User: The target is a bacterial SWIB domain-containing protein: MAKENSAFMKPLKVSPELAAIVGAGPMPRSEVVKKLWMYIKGDEYENDAGKKGSDLRKGPTLQDSKNKRNINADEALKKVFDGKAVVNMFEMTKLVSKHLS

The starting nanobody, numbered sequentially, is: QVQLQESGGGLVQAGGSLRLSCAASGSTSGIEYMGWYRQAPGKQRELVAHSLLGYFKIYADSVKGRFTISRDNAKNTVYLQMNSLKPEDTAVYYCNAIALFGPDDAYEYWGQGTQVTVSS

Modelled complex:
Amino acid sequence: MAKENSAFMKPLKVSPELAAIVGAGPMPRSEVVKKLWMYIKGDEYENDAGKKGSDLRKGPTLQDSKNKRNINADEALKKVFDGKAVVNMFEMTKLVSKHLS
Amino acid sequence: QVQLQESGGGLVQAGGSLRLSCAASGSTSGIEYMGWYRQAPGKQRELVAHSLLGYFKIYADSVKGRFTISRDNAKNTVYLQMNSLKPEDTAVYYCNAIALFGPDDAYEYWGQGTQVTVSS
Repeated sequence: MAKENSAFMKPLKVSPELAAIVGAGPMPRSEVVKKLWMYIKGDEYENDAGKKGSDLRKGPTLQDSKNKRNINADEALKKVFDGKAVVNMFEMTKLVSKHLS
Repeated sequence: QVQLQESGGGLVQAGGSLRLSCAASGSTSGIEYMGWYRQAPGKQRELVAHSLLGYFKIYADSVKGRFTISRDNAKNTVYLQMNSLKPEDTAVYYCNAIALFGPDDAYEYWGQGTQVTVSS
């Protein structure tokens, strides 16, 4: 069984904007971040069984092709990113926290 | 506070292998991402591989199929197995961690770097 960080397992309310990306809460932050990356990767997402394609979004990855640390937001994701078109992984960590309570 | 310590760099012939390690110490329970960047002379630092607590692995296109990131959560250590090394993999490799200790309390940490040199 994989060890989980207990600080990330408390179920949290998910804002309407973030719920459009990851689904309605409550859910733990660990699950929010997992679903967020399923959404970001889109068609490039691959589950543990090797099946390709995200159930949360169809389309090319939102990761920047030249720098995979950067996320190029679609219209839905911009609402989570305070209107920003591009954020890096560190900025995204901070922005997502604003949408969980 | 998180401190990151890399090891495992060195000189290797093209086609060879190296395994990098990065051990995290301090307040490690808040770490959400751990991984590796690299910087070659005259180039910008680039993402090589990153891991979200074992859920996702992110790889640069140039290393896919040759490099494998793995994590030992009990030791708070991330590894980069580098196979089929090429001269263009020559760089300083930096460990990186992103940690969250509260809703607005996020931090990014970097190791000191370890040199990898691949001779032709």

All structures and binding effects here are computed estimates awaiting experimental confirmation.

Would threonine in place of Tyr33 and aspartate in place of Leu53 compromise the binder's hold?

Reply: Yes, the predicted hold weakens. In CDR1, Tyr33 hydrogen-bonds to target Trp37 and rests against target Met89, while Leu53 in CDR2 meets target Phe8. Neither small, polar replacement keeps a steady contact, so the starting design remains the reference.

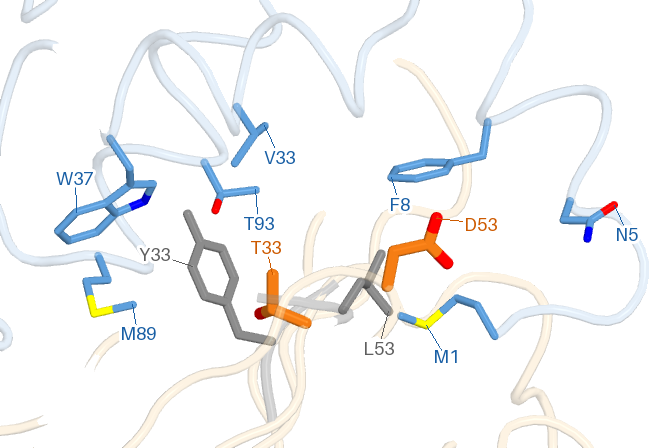
Thr33 and Asp53 near target Phe8, Trp37 and Met89, with old side chains gray, new ones orange and target residues blue. The close-ups each come from a single predicted structure, whose polar contacts are dashed; some don't hold up in repeat predictions, and the text doesn't count them.

User: How does glutamine in place of Glu108 affect the bound state?

Reply: It is predicted to be destabilised. Glutamine keeps this CDR3 position against target Phe90 but loses the salt bridge to target Arg69, suggesting that the negative charge matters.

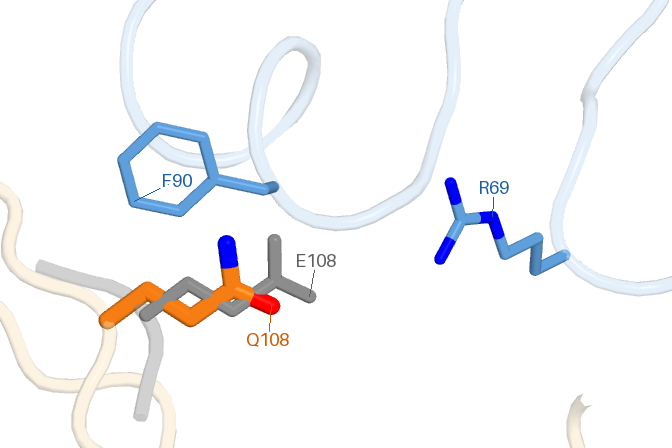
Gln108 with target Arg69 and Phe90.

User: Does valine in place of Gly102 gain or lose affinity?

Reply: It loses predicted affinity. Neither residue at this CDR3 position touches the target steadily, so contacts offer no explanation.

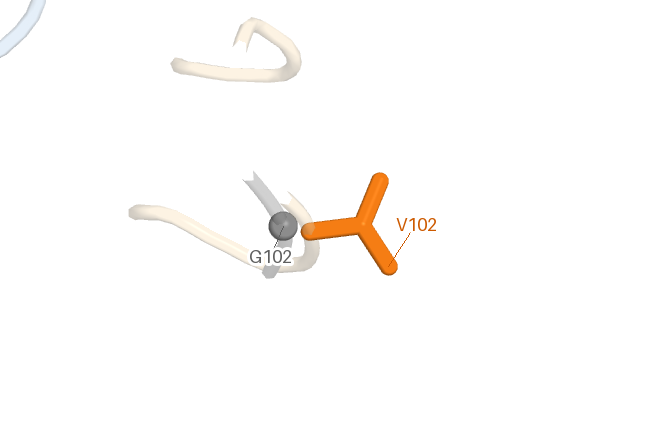
Valine in place of Gly102, with no target residue close enough to draw.

User: Should isoleucine in place of Leu52 with asparagine in place of Asp104 be avoided?

Reply: No, predicted binding improves, and this mutant becomes the reference. Position 52 in CDR2 trades target Val33 for Trp37. In CDR3, where Asp104 had no steady partner, asparagine lies against target Ser97 and Lys98, hydrogen-bonding to the latter's backbone. Either swap could be responsible.

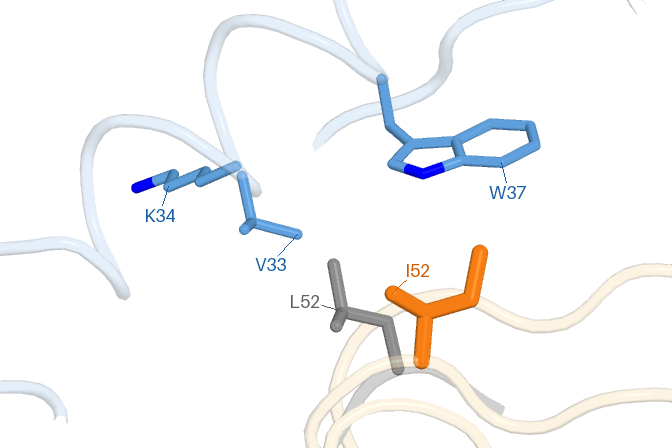
Ile52 with target Val33, Lys34 and Trp37.

User: Would leucine in place of Ile31 and serine in place of Tyr33 loosen the hold?

Reply: Probably, according to the predictions. Position 31 only grazes the target either way, while serine gives up tyrosine's contacts with target Trp37 and Met89. That loss is the likelier cause, though it isn't isolated.

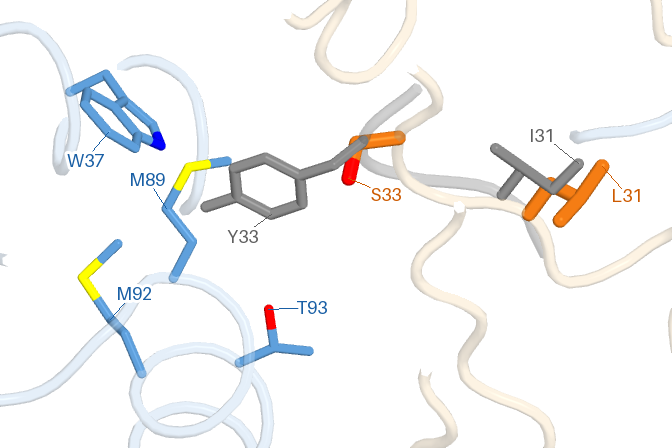
Ser33 and Leu31, with target Trp37 and Met89.

User: What do tyrosine in place of Gly30 and valine in place of Gly102 do to the bound state?

Reply: They stabilise it in the model, giving a new reference. Gly30 barely reached the target, whereas tyrosine lies against its Glu4 and Phe8. Val102 brushes that same phenylalanine, and binder Pro103 gains a backbone hydrogen bond to target Arg29. Valine alone fared worse earlier, which hints at the tyrosine, but the swaps may cooperate.

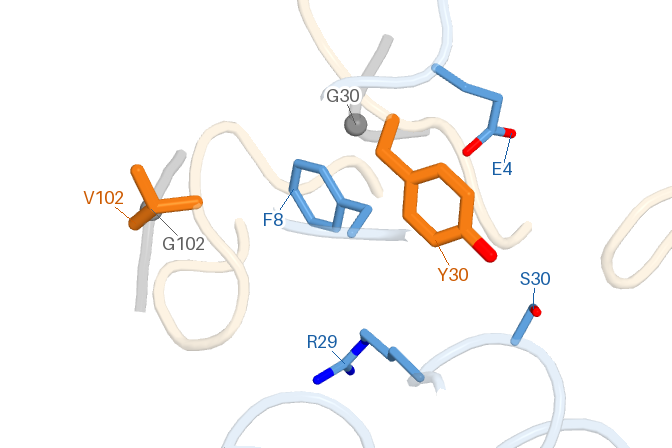
Tyr30 and Val102 with target Glu4, Phe8 and Arg29.

User: Is affinity gained or lost with leucine in place of Ile52 and tryptophan in place of Phe56?

Reply: Predicted affinity falls sharply. Position 52 retreats from target Trp37 to Val33. Tryptophan keeps Phe56's contacts with target Trp37 and Tyr45 but loses Lys34 and Lys41. The larger ring may fit poorly, though the reversal at 52 could also contribute.

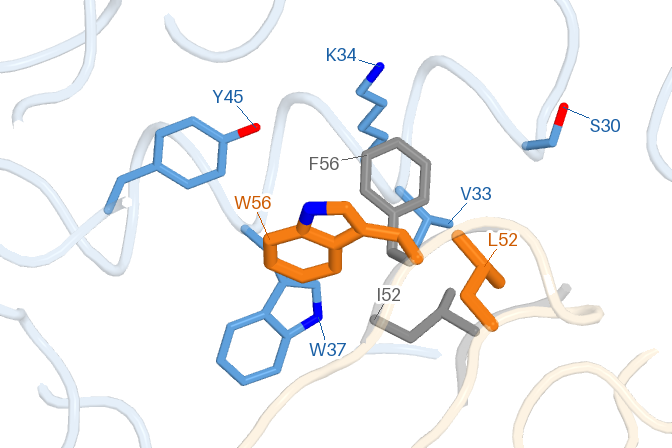
Trp56 and Leu52 near target Val33, Trp37 and Tyr45, with the old binder overlaid on the new pose.

User: Should I avoid phenylalanine in place of both Tyr33 and Tyr107?

Reply: Yes, predicted binding drops. Phe33 still sits against target Trp37 and Met89 but lacks the hydroxyl that bonds to the tryptophan. Position 107 only skims target Phe90 either way, so the missing hydrogen bond is the more plausible cause.

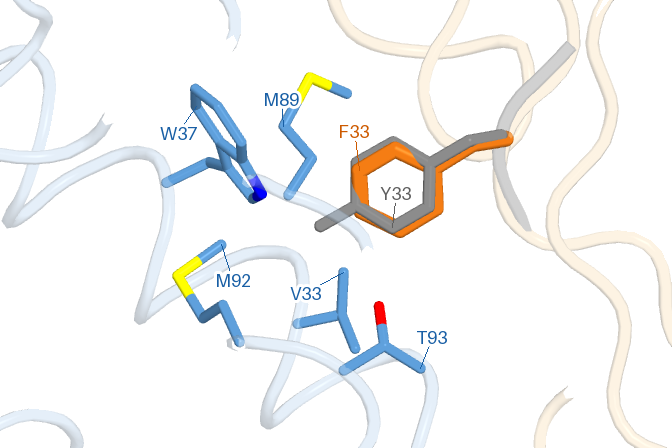
Phe33 with target Trp37 and Met89.

User: Would tryptophan in place of Tyr59 compromise the hold?

Reply: Unlikely; the predicted hold stays about the same. Both rings barely reach target Lys68, so this CDR2 side chain seems peripheral. The reference keeps tyrosine.

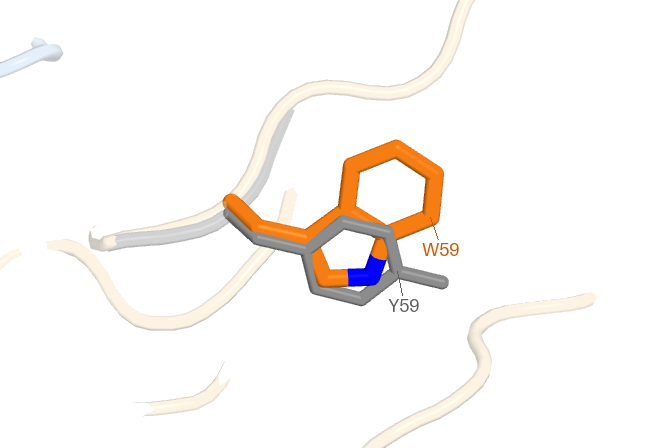
Tryptophan in place of Tyr59, with no target residue close enough to draw.

User: How does the bound state respond to threonine in place of Val102 and alanine in place of Glu108?

Reply: The model has it destabilised. Threonine, like valine, just brushes target Phe8. Alanine still touches target Phe90 but cannot pair with Arg69, echoing the glutamine mutant.

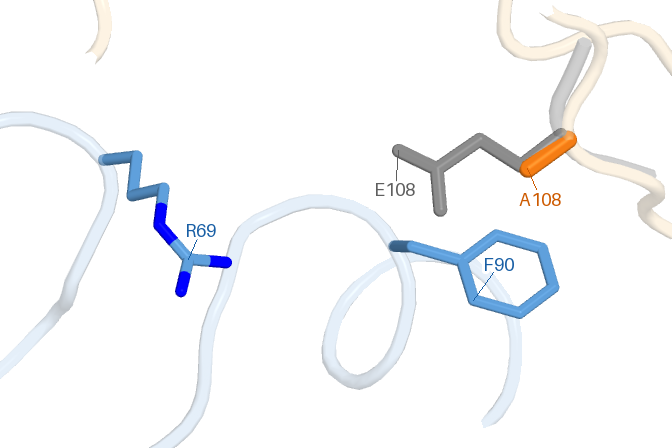
Ala108 with target Arg69 and Phe90.

User: Does arginine in place of Tyr107 gain or lose affinity?

Reply: It gains predicted affinity and becomes the reference. Arginine, like tyrosine, hardly touches target Phe90, but the pose shifts. Binder Leu53 and Tyr55 now meet target Lys34, and Tyr55 hydrogen-bonds to target Tyr45, while binder Glu32 loses its salt bridge to target Arg29. The benefit therefore looks indirect.

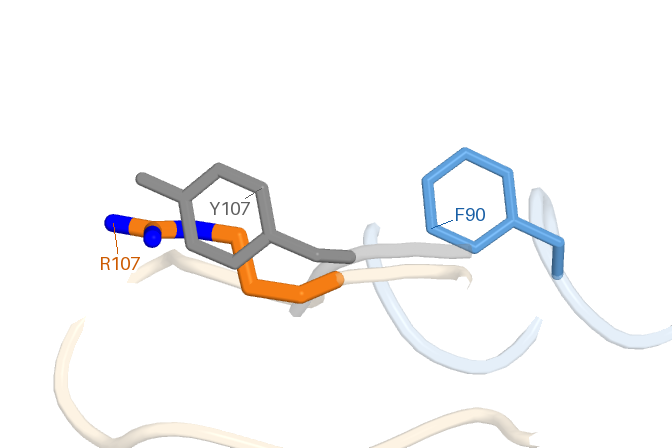
Arg107 with target Phe90.

User: Should leucine in place of Ile58 be avoided?

Reply: Yes, computed binding drops. This CDR2 position keeps target Trp37 but exchanges Lys68 for Lys41 and Met89, and binder Leu53 and Tyr55 leave target Lys34. The side chains are equal in size, so branching probably matters.

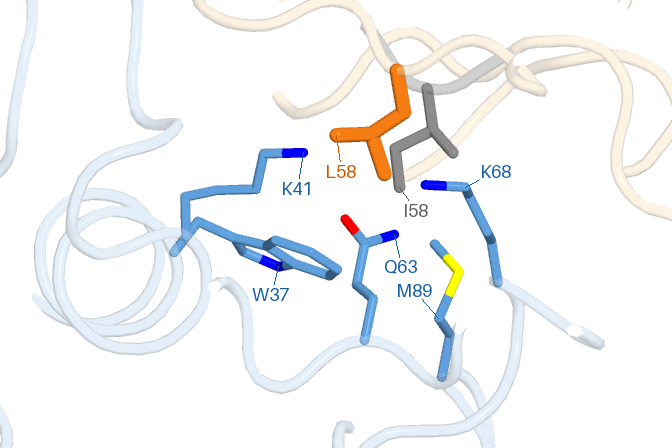
Leu58 with target Trp37, Lys41, Lys68 and Met89.

User: Would tryptophan in place of both Tyr33 and Ile98 weaken the hold?

Reply: Yes, the predicted hold is far weaker. Trp33 reaches target Phe90 but loses Trp37, hydrogen bond included. In CDR3, Ile98 sat against target Met89, Phe90 and Thr93; tryptophan trades the methionine for Lys94. Two bulky rings may overcrowd this patch.

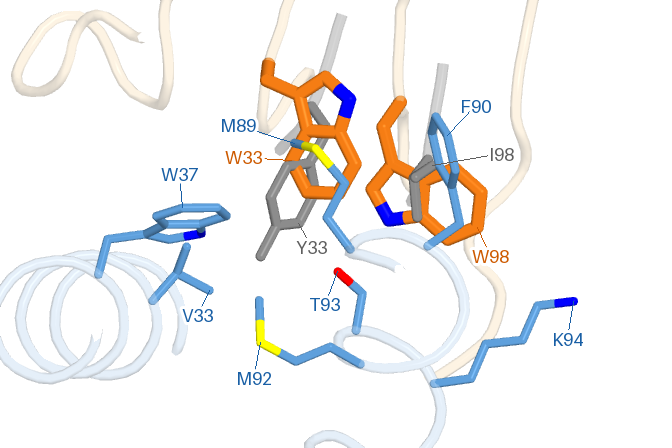
Trp33 and Trp98 with target Trp37, Met89, Phe90 and Thr93.

User: How would you characterise the bound state with phenylalanine in place of the binder's Leu100?

Reply: It is strongly destabilised in the predictions. The leucine nestles against target Thr93 and the target's own Leu100, while its backbone hydrogen-bonds to target Arg29. Phenylalanine instead leans on target Arg29 and Ser97 without that bond, and binder Tyr30 leaves target Phe8. The rigid ring seems a poor fit.

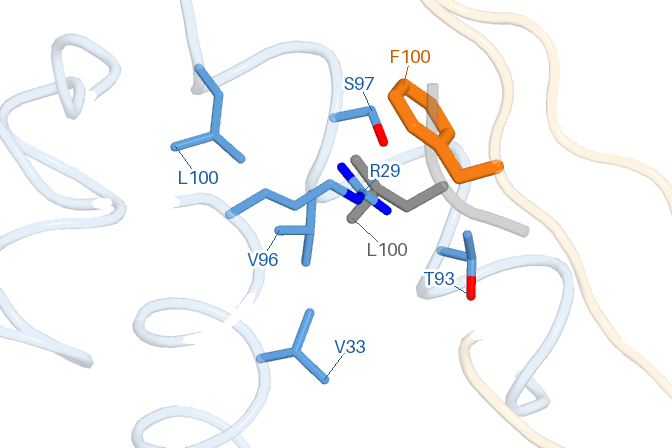
Phe100 with target Arg29, Thr93, Ser97 and Leu100.

User: Do arginine in place of Tyr30 and isoleucine in place of Leu53 gain or lose affinity?

Reply: They lose predicted affinity. Arginine still meets target Phe8, though perhaps less snugly than an aromatic ring. Isoleucine keeps target Val33 and Lys34 but loses Phe8 and Ser30. Either swap may be the cause.

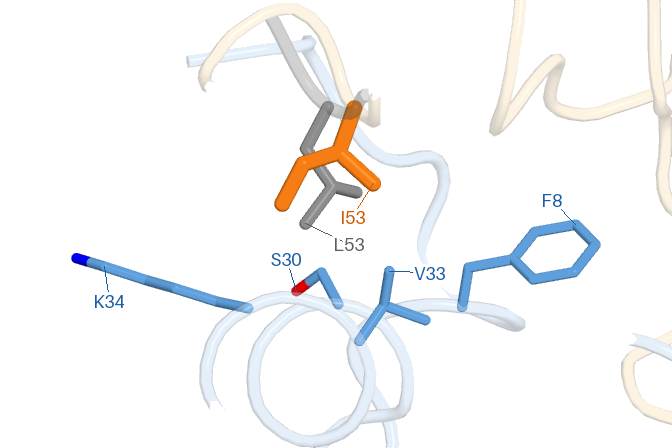
Ile53 with target Phe8, Ser30, Val33 and Lys34.

User: Should serine in place of Tyr33 with lysine in place of Phe56 be avoided?

Reply: Yes, modelled binding drops. Serine again finds no steady partner. Lysine forms a salt bridge with target Asp48 but abandons Phe56's contacts with target Lys34, Trp37, Met38, Lys41 and Tyr45. One charge pair apparently cannot replace the packing of both rings.

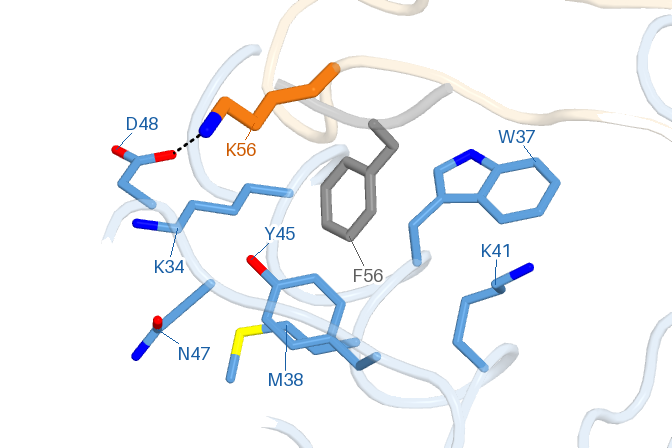
Lys56 with target Trp37, Tyr45 and Asp48.

User: Which design comes out best, and what does this target want?

Reply: The best carries Tyr30, Ile52, Val102, Asn104 and Arg107. It has a confidently modelled interface and is predicted to bind far better than the start: QVQLQESGGGLVQAGGSLRLSCAASGSTSYIEYMGWYRQAPGKQRELVAHSILGYFKIYADSVKGRFTISRDNAKNTVYLQMNSLKPEDTAVYYCNAIALFVPNDAREYWGQGTQVTVSS

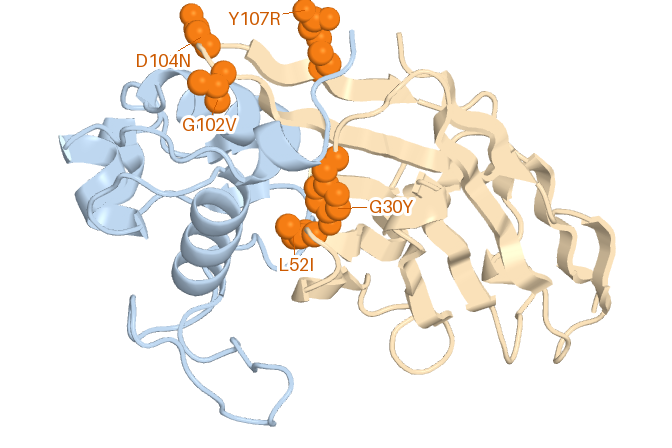
The final complex, with the target pale blue, the binder pale orange and changed side chains as orange spheres.

The predictions favor close-fitting hydrophobic side chains around target Trp37 and Met89: the binder's Tyr33, with its hydrogen-bonding hydroxyl, plus Ile52, Phe56, Ile58 and Ile98. They also favor Tyr30 and Leu53 against target Phe8, leucine at binder position 100 against target Thr93, and a negative charge at 108 facing target Arg69. Binder Asn104 offers a polar contact near target Ser97 and Lys98, while Arg107 appears to help through the pose.

They disfavor removing the charge at 108, changing the branching at 58 and placing an aromatic ring at 100. Mutants that replace Tyr33 or enlarge 56 or 98 also fare worse, although those swaps always come paired with another.